Designing a nanobody against a Micromonosporaceae helix-turn-helix protein

A tryptophan in a short loop is the landmark of this site, with a helix bearing a lysine before it and a helix rich in acidic side chains after it. The target is a helix-turn-helix domain-containing protein from Micromonosporaceae, and the binder is a nanobody (VHH). All structures and binding outcomes here are computed predictions, and none comes from an experiment.

Target sequence: MASPEQRGHDFAQLLRAGRKAKGWTQEDVIEEAGLSRSTYLRWEAGRVERPDPEQVRAVCRVLTIDPREAAVALGYLTREEIGLGPEPPRMFDATVEEVVQILQDPAVSEIEKREWVQYLKFRTGRPTESGRRRRAG

Starting nanobody: DVQLVESGGGVVQPGGSLRLSCVASGYTSDIHLMGWYRQAPGKEREKVAHIFRNGDINYADSAKGRFTISRDESKNTVYLQMNSLRPEDTAAYYCRARDQKTGVSYWGQGTLVTVSS

A model of the two together, with the target as the first chain:
């Protein structure tokens, strides 16, 4: 169980990683999320005490952070309780983070998501699903 | 040292469409954010849409689903396609650009959009 200090640091790390992956400044996040400067700067410094849920949702939306990851980082839920796997590697490349967020969007059909992945494999010279499946013995 | 010139405003009936353009000139290499704002008579200026150099786009709630911001990098031009216009969209529309290094914002002079029957 994470201590209050560890929960603040986990959330701060999530915020910094999301911001840096987008190439944004702290001012960009403040402006886009509609947070006060003092609130956001405290959050990035790891000083998060009972944050306003609407403000947490706003910052997650603008930084393309899964709000379930934020809930885990803030200590409201465990990864096991919500079915999240191991934390994915943080990529500072904003394009990669954007693709991940699109593929995780439940409003996009699974058929459409698979089509996008197959197109990317084709464009990059990677094997498609039809030639790579292995059956469990 | 960035100049912004908006165009495309006019008078249109409810349900109509307009496309605004904003041409940026001068020292634009450090501009990482461009966007559109609007100010109706007697109201505060409000964000309509932002577009970042990395391709991120954010819309105000009032613009979602009706307005589309886009960029032509070869022409240093940002567009706002406004569809399904309503009388409450009547405003002066301003282009904004922000320099990432200095934090300074530059503004155009505005283009007037009037939506009335």

Numbering runs sequentially along each chain and follows no antibody scheme. On the target, Lys22 leads into the loop of Gly23, Trp24 and Thr25, and the acidic helix carries Glu27, Asp28, Glu31 and Glu32. Every substitution is in the nanobody. Each variant is made from, and compared with, the working design, meaning the best one so far.

Q: The binder's His32, in CDR1, lies against and hydrogen-bonds to the target's Asp28, while Phe52, in CDR2, rests on the target's Trp24, Asp28 and Glu32. What do His32Tyr and Phe52Leu do together?

A: The variant ranks far lower, and its position on the target cannot be modelled reliably. Tyrosine may be too long for the histidine's place, or leucine may cover less surface than the flat ring. The pairing leaves open which matters.

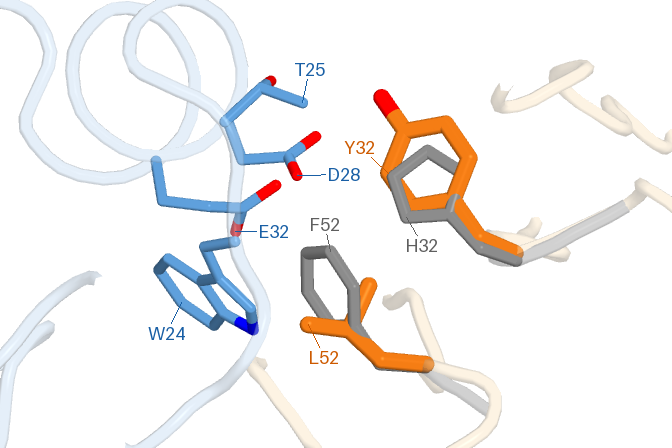
His32Tyr and Phe52Leu are overlaid on the earlier pose, with old side chains gray, new ones orange, and the target's Trp24, Thr25, Asp28 and Glu32 blue. Each close-up shows one of several predicted models, with close polar atoms joined by dashes; the discussion ignores those that don't recur across predictions.

Q: Arg98, in CDR3, forms salt bridges with the target's Asp28 and Glu31. How does Arg98Ser fare?

A: Predicted affinity is far lower, and no dependable complex emerges. Serine is short and neutral, so the likely cause is that these neighboring carboxylates lose a shared positive partner.

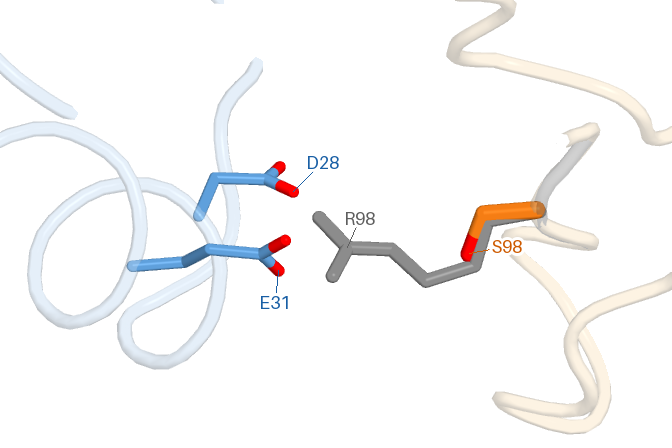
Arg98Ser is overlaid on the earlier pose beside the target's Asp28 and Glu31.

Q: In CDR2, Asn54 hydrogen-bonds to the backbone of the target's Lys22, and Asn58 hydrogen-bonds to its Glu32. What follows from Asn54Tyr with Asn58Arg?

A: The ranking is about the same, and neither substitution is kept. Tyr54 leans on the target's Gly23, while Arg58 lies against Trp24 and Glu32 and makes a salt bridge with the latter. The nanobody shifts, bringing its Arg98 against Glu27 and easing its His50 out of close packing with Glu32. Gains and losses may simply cancel.

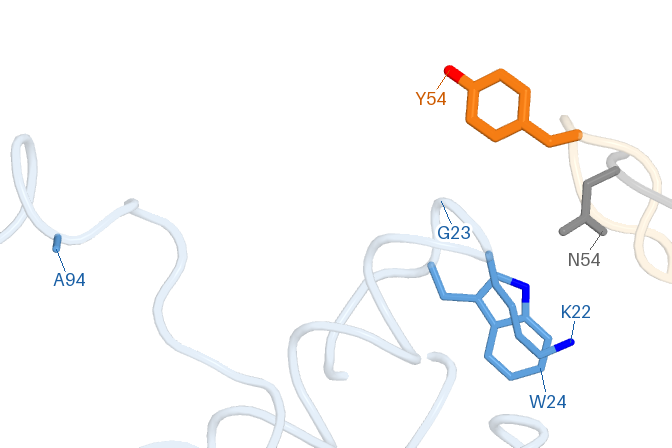
Asn54Tyr is shown with the target's Lys22, Gly23, Trp24 and Ala94.

Q: His50, in CDR2, sits against the target's Glu31 and Glu32 and hydrogen-bonds to Glu32. What is the effect of His50Lys?

A: This variant ranks lower and has no trustworthy placement. A positive charge might seem suited to glutamates, but a flexible lysine probably cannot reproduce the compact ring's fit and hydrogen-bond geometry.

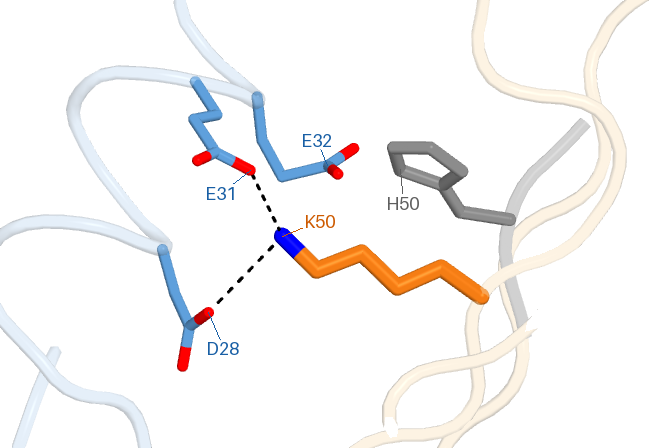
His50Lys appears with the target's Asp28, Glu31 and Glu32.

Q: Gln100, in CDR3, rests against Thr25 in the target's loop. How does Gln100Lys compare?

A: Predicted affinity is higher, and the variant becomes the working design. Lys100 keeps the Thr25 contact and adds a hydrogen bond to the backbone of the target's Gly23. Its longer chain seems able to lie along the loop and deliver an amino group to a backbone carbonyl.

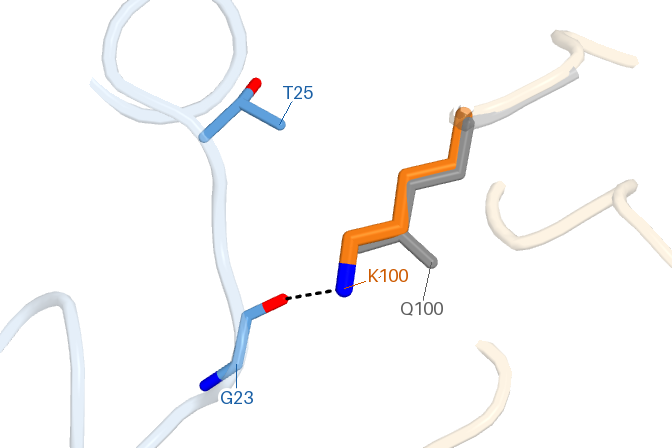
Gln100Lys is shown beside the target's Gly23 and Thr25.

Q: The binder's Asn58 hydrogen-bonds to the target's Glu32, and its Arg98 pairs with Asp28 and Glu31. What happens with Asn58Ser and Arg98Lys?

A: The pair ranks higher, and both are carried forward. Ser58 preserves the hydrogen bond and Lys98 the salt bridges, while the binder's His50 loses its packing against Glu32. These contacts do not explain the gain, and neither substitution can be credited alone. They do suggest that lysine can supply the charge at position 98.

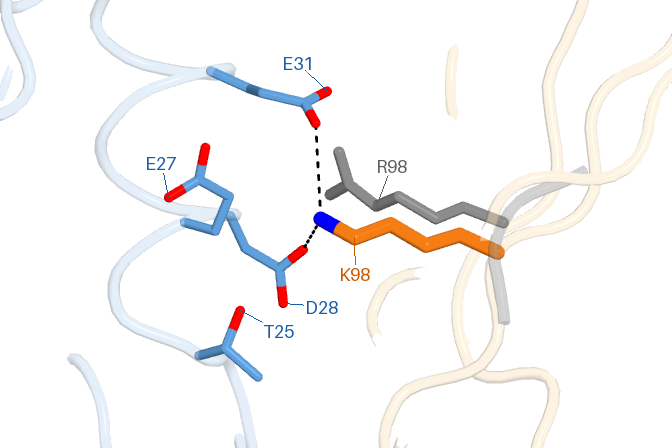
Arg98Lys is shown among the target's Thr25, Glu27, Asp28 and Glu31.

Q: Asp56, in CDR2, makes a salt bridge with the target's Lys22 and both touches and hydrogen-bonds to Trp24. The binder's Phe52 covers Trp24, Asp28 and Glu32. Where does Phe52Val with Asp56Tyr rank?

A: It ranks far lower, with no reliable bound arrangement. Valine has much less reach than phenylalanine, and tyrosine puts a bulky neutral ring where a charge faced Lys22. Either change could be responsible.

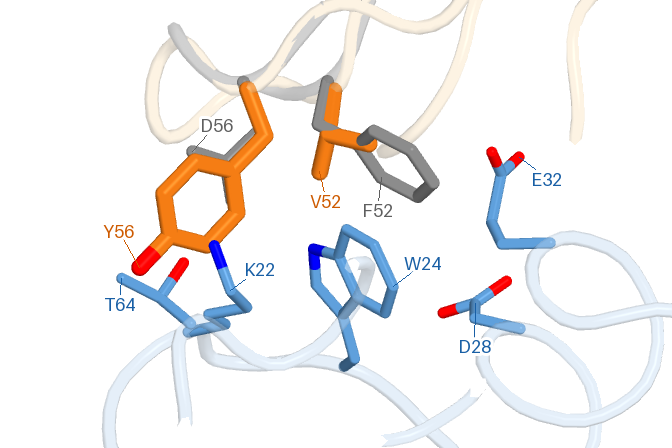
Asp56Tyr and Phe52Val are overlaid on the earlier pose near the target's Lys22, Trp24, Asp28 and Glu32.

Q: Lys101, in CDR3, has no lasting contact with the target. What does Lys101Ala do?

A: Predicted affinity is essentially unchanged, so the working design keeps its lysine. Alanine does not engage the target either, which suggests that this charge is too remote to matter much.

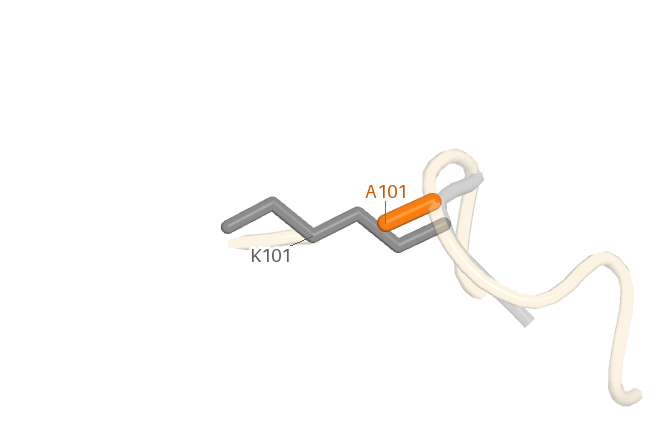
Lys101Ala is shown with no target residue near enough to draw.

Q: Gly103, also in CDR3, makes no consistent contact with the target. How does Gly103Ser fare?

A: It ranks about level with the working design and is not adopted. Serine finds no steady partner on the target, and the loop apparently has room for a small side chain.

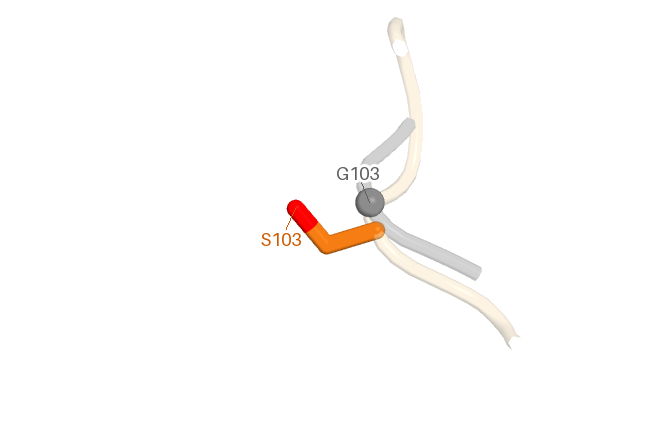
Gly103Ser is shown with no target residue within drawing range.

Q: Leu33, in CDR1, only grazes the target's Asp28. What comes of Leu33Phe?

A: Predicted affinity is far lower, and the binding geometry becomes uncertain. The slight original contact does not account for so large a drop. A bigger, rigid ring may crowd the acidic helix or displace neighboring binder side chains.

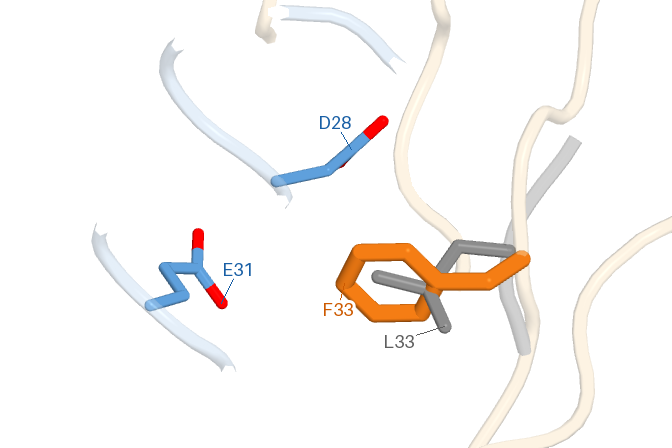
Leu33Phe is overlaid on the earlier pose by the target's Asp28 and Glu31.

Q: Asp30, in CDR1, has no regular partner on the target, while Asn54 hydrogen-bonds to the backbone of the target's Lys22. What is the result of Asp30Ser with Asn54Gly?

A: The variant ranks higher and takes over as the working design. Neither Ser30 nor Gly54 holds a contact with the target, but the binder's Asp56 now nestles against Lys22. Glycine may let the CDR2 turn settle closer, and removing Asp30 may reduce repulsion from an acidic site. The two effects cannot be separated here.

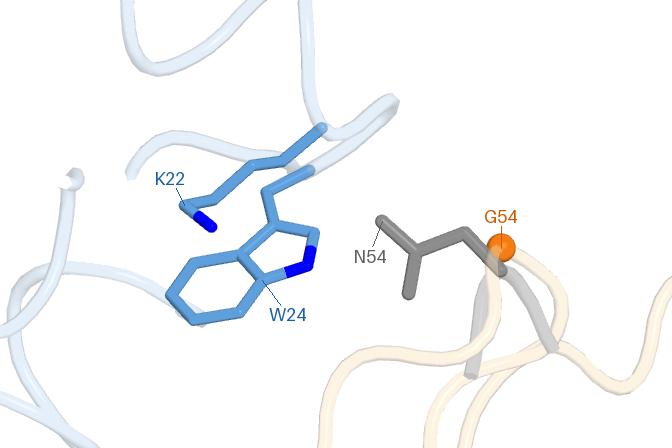
Asn54Gly appears with the target's Lys22 and Trp24.

Q: The binder's Phe52 spans the target's Trp24, Asp28 and Glu32, and its Ser58 hydrogen-bonds to Glu32. How do Phe52Pro and Ser58Ala perform together?

A: They rank far lower, and the complex cannot be predicted with confidence. Proline removes the aromatic surface and may distort the backbone, while alanine lacks the hydroxyl that reached Glu32. Both could contribute.

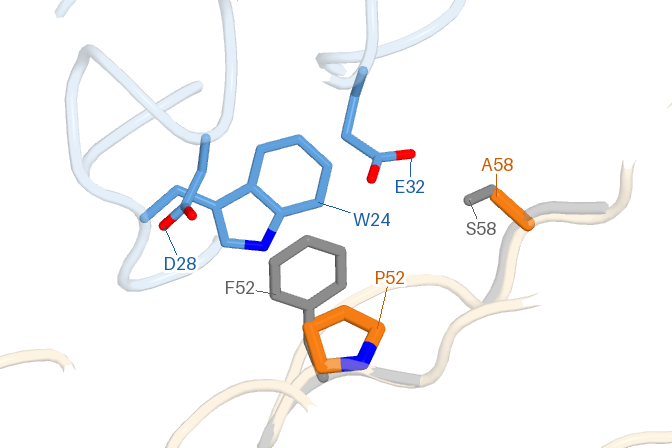
Phe52Pro and Ser58Ala are overlaid on the earlier pose with the target's Trp24, Asp28 and Glu32.

Q: Lys100 lies on the target's Thr25 and hydrogen-bonds to its Gly23 backbone, and Phe52 still meets Trp24, Asp28 and Glu32. What about Phe52Tyr with Lys100Leu?

A: Predicted affinity is far lower. Tyr52 retains the ring's contacts and even adds a hydrogen bond to Glu32, but Leu100 merely brushes Gly23 and Thr25. Elsewhere, the binder's Asp56 loses its packing against Lys22, and its Lys98 loses the salt bridge to Glu31. Losing the lysine's hold on the loop is a plausible cause, although the added hydroxyl could also disturb the fit.

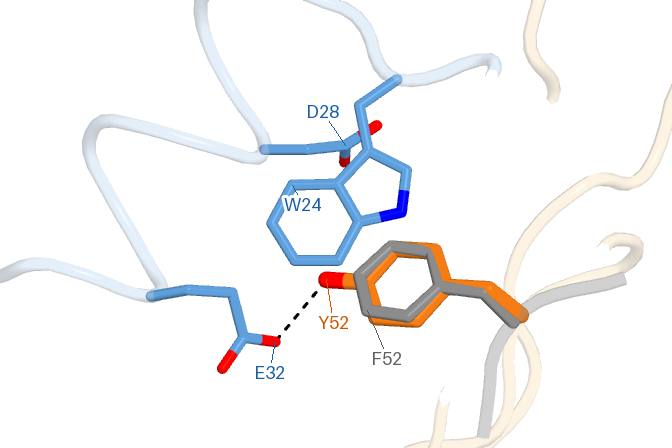
Phe52Tyr is shown against the target's Trp24, Asp28 and Glu32.

Q: Lys98 pairs with the target's Asp28 and Glu31, near where Phe52 touches Trp24, Asp28 and Glu32. What do Phe52Ile and Lys98Ala produce?

A: The result ranks far lower and lacks a credible docked structure. By analogy with Arg98Ser, the missing charge could be enough, so little can be concluded about isoleucine itself.

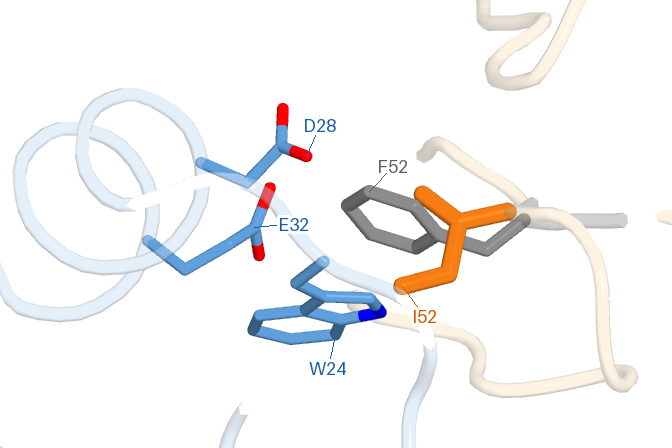
Phe52Ile is overlaid on the earlier pose beside the target's Trp24, Asp28 and Glu32.

Q: Asp56 sits against the target's Lys22 and Trp24, with a salt bridge to Lys22, and Lys98 bridges the target's Asp28 and Glu31. How does Asp56Glu with Lys98Gly compare?

A: Its predicted affinity is far lower, and the nanobody has no well-defined placement. Once more, the loss of charge at position 98 is a likely cause. Glutamate keeps the charge at position 56, but any effect of its extra length is hidden.

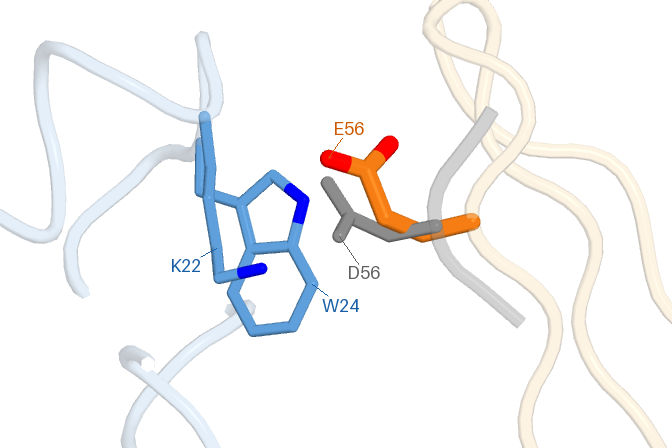
Asp56Glu is overlaid on the earlier pose near the target's Lys22 and Trp24.

Q: Asp56 touches the target's Trp24 as well as pairing with and resting on Lys22. What does Asp56Ile do alone?

A: The variant ranks far lower. Ile56 still touches Lys22, but the salt bridge and the Trp24 contact are gone. The position appears to depend on a carboxylate, for which hydrophobic bulk is a poor replacement even beside a tryptophan.

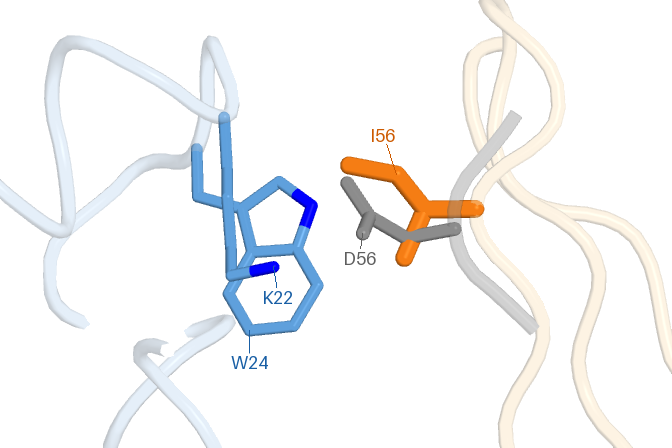
Asp56Ile is shown with the target's Lys22 and Trp24.

The best design overall carries Asp30Ser, Asn54Gly, Asn58Ser, Arg98Lys and Gln100Lys. It ranks far higher than the starting nanobody, and its interface is predicted with moderate confidence.

Final sequence: DVQLVESGGGVVQPGGSLRLSCVASGYTSSIHLMGWYRQAPGKEREKVAHIFRGGDISYADSAKGRFTISRDESKNTVYLQMNSLRPEDTAAYYCRAKDKKTGVSYWGQGTLVTVSS

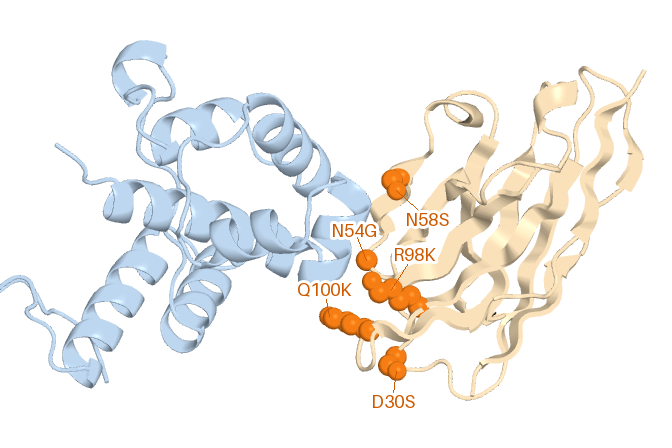
The whole final complex is shown with the target pale blue, the binder pale orange, and side chains that differ from the start as orange spheres.

The predictions favor a binder that meets the target's acidic helix with well-placed positive charges and hydrogen-bond donors. Position 98 calls for lysine or arginine to bridge Asp28 and Glu31. The binder's Arg96 and framework Tyr37 also engage Glu31, and framework Lys47 pairs with Glu32, though no variant tests them. His32 hydrogen-bonds to the target's Asp28, and His50 and Ser58 to its Glu32.

Around the target's Trp24, the favored side chains are phenylalanine at binder position 52, aspartate at 56 facing Lys22, and lysine at 100 reaching the Gly23 backbone. Every variant that replaces Phe52 ranks far lower, though each carries another substitution too. Ser30 and Gly54 are favored as a pair, while the changes tried at 101 and 103 make little difference. The predictions argue against a small neutral residue at 98, a hydrophobic one at 56, a bulky ring at 33 and lysine at 50. Even on this acidic surface, added positive charge seems to raise predicted affinity only where the side chain also fits.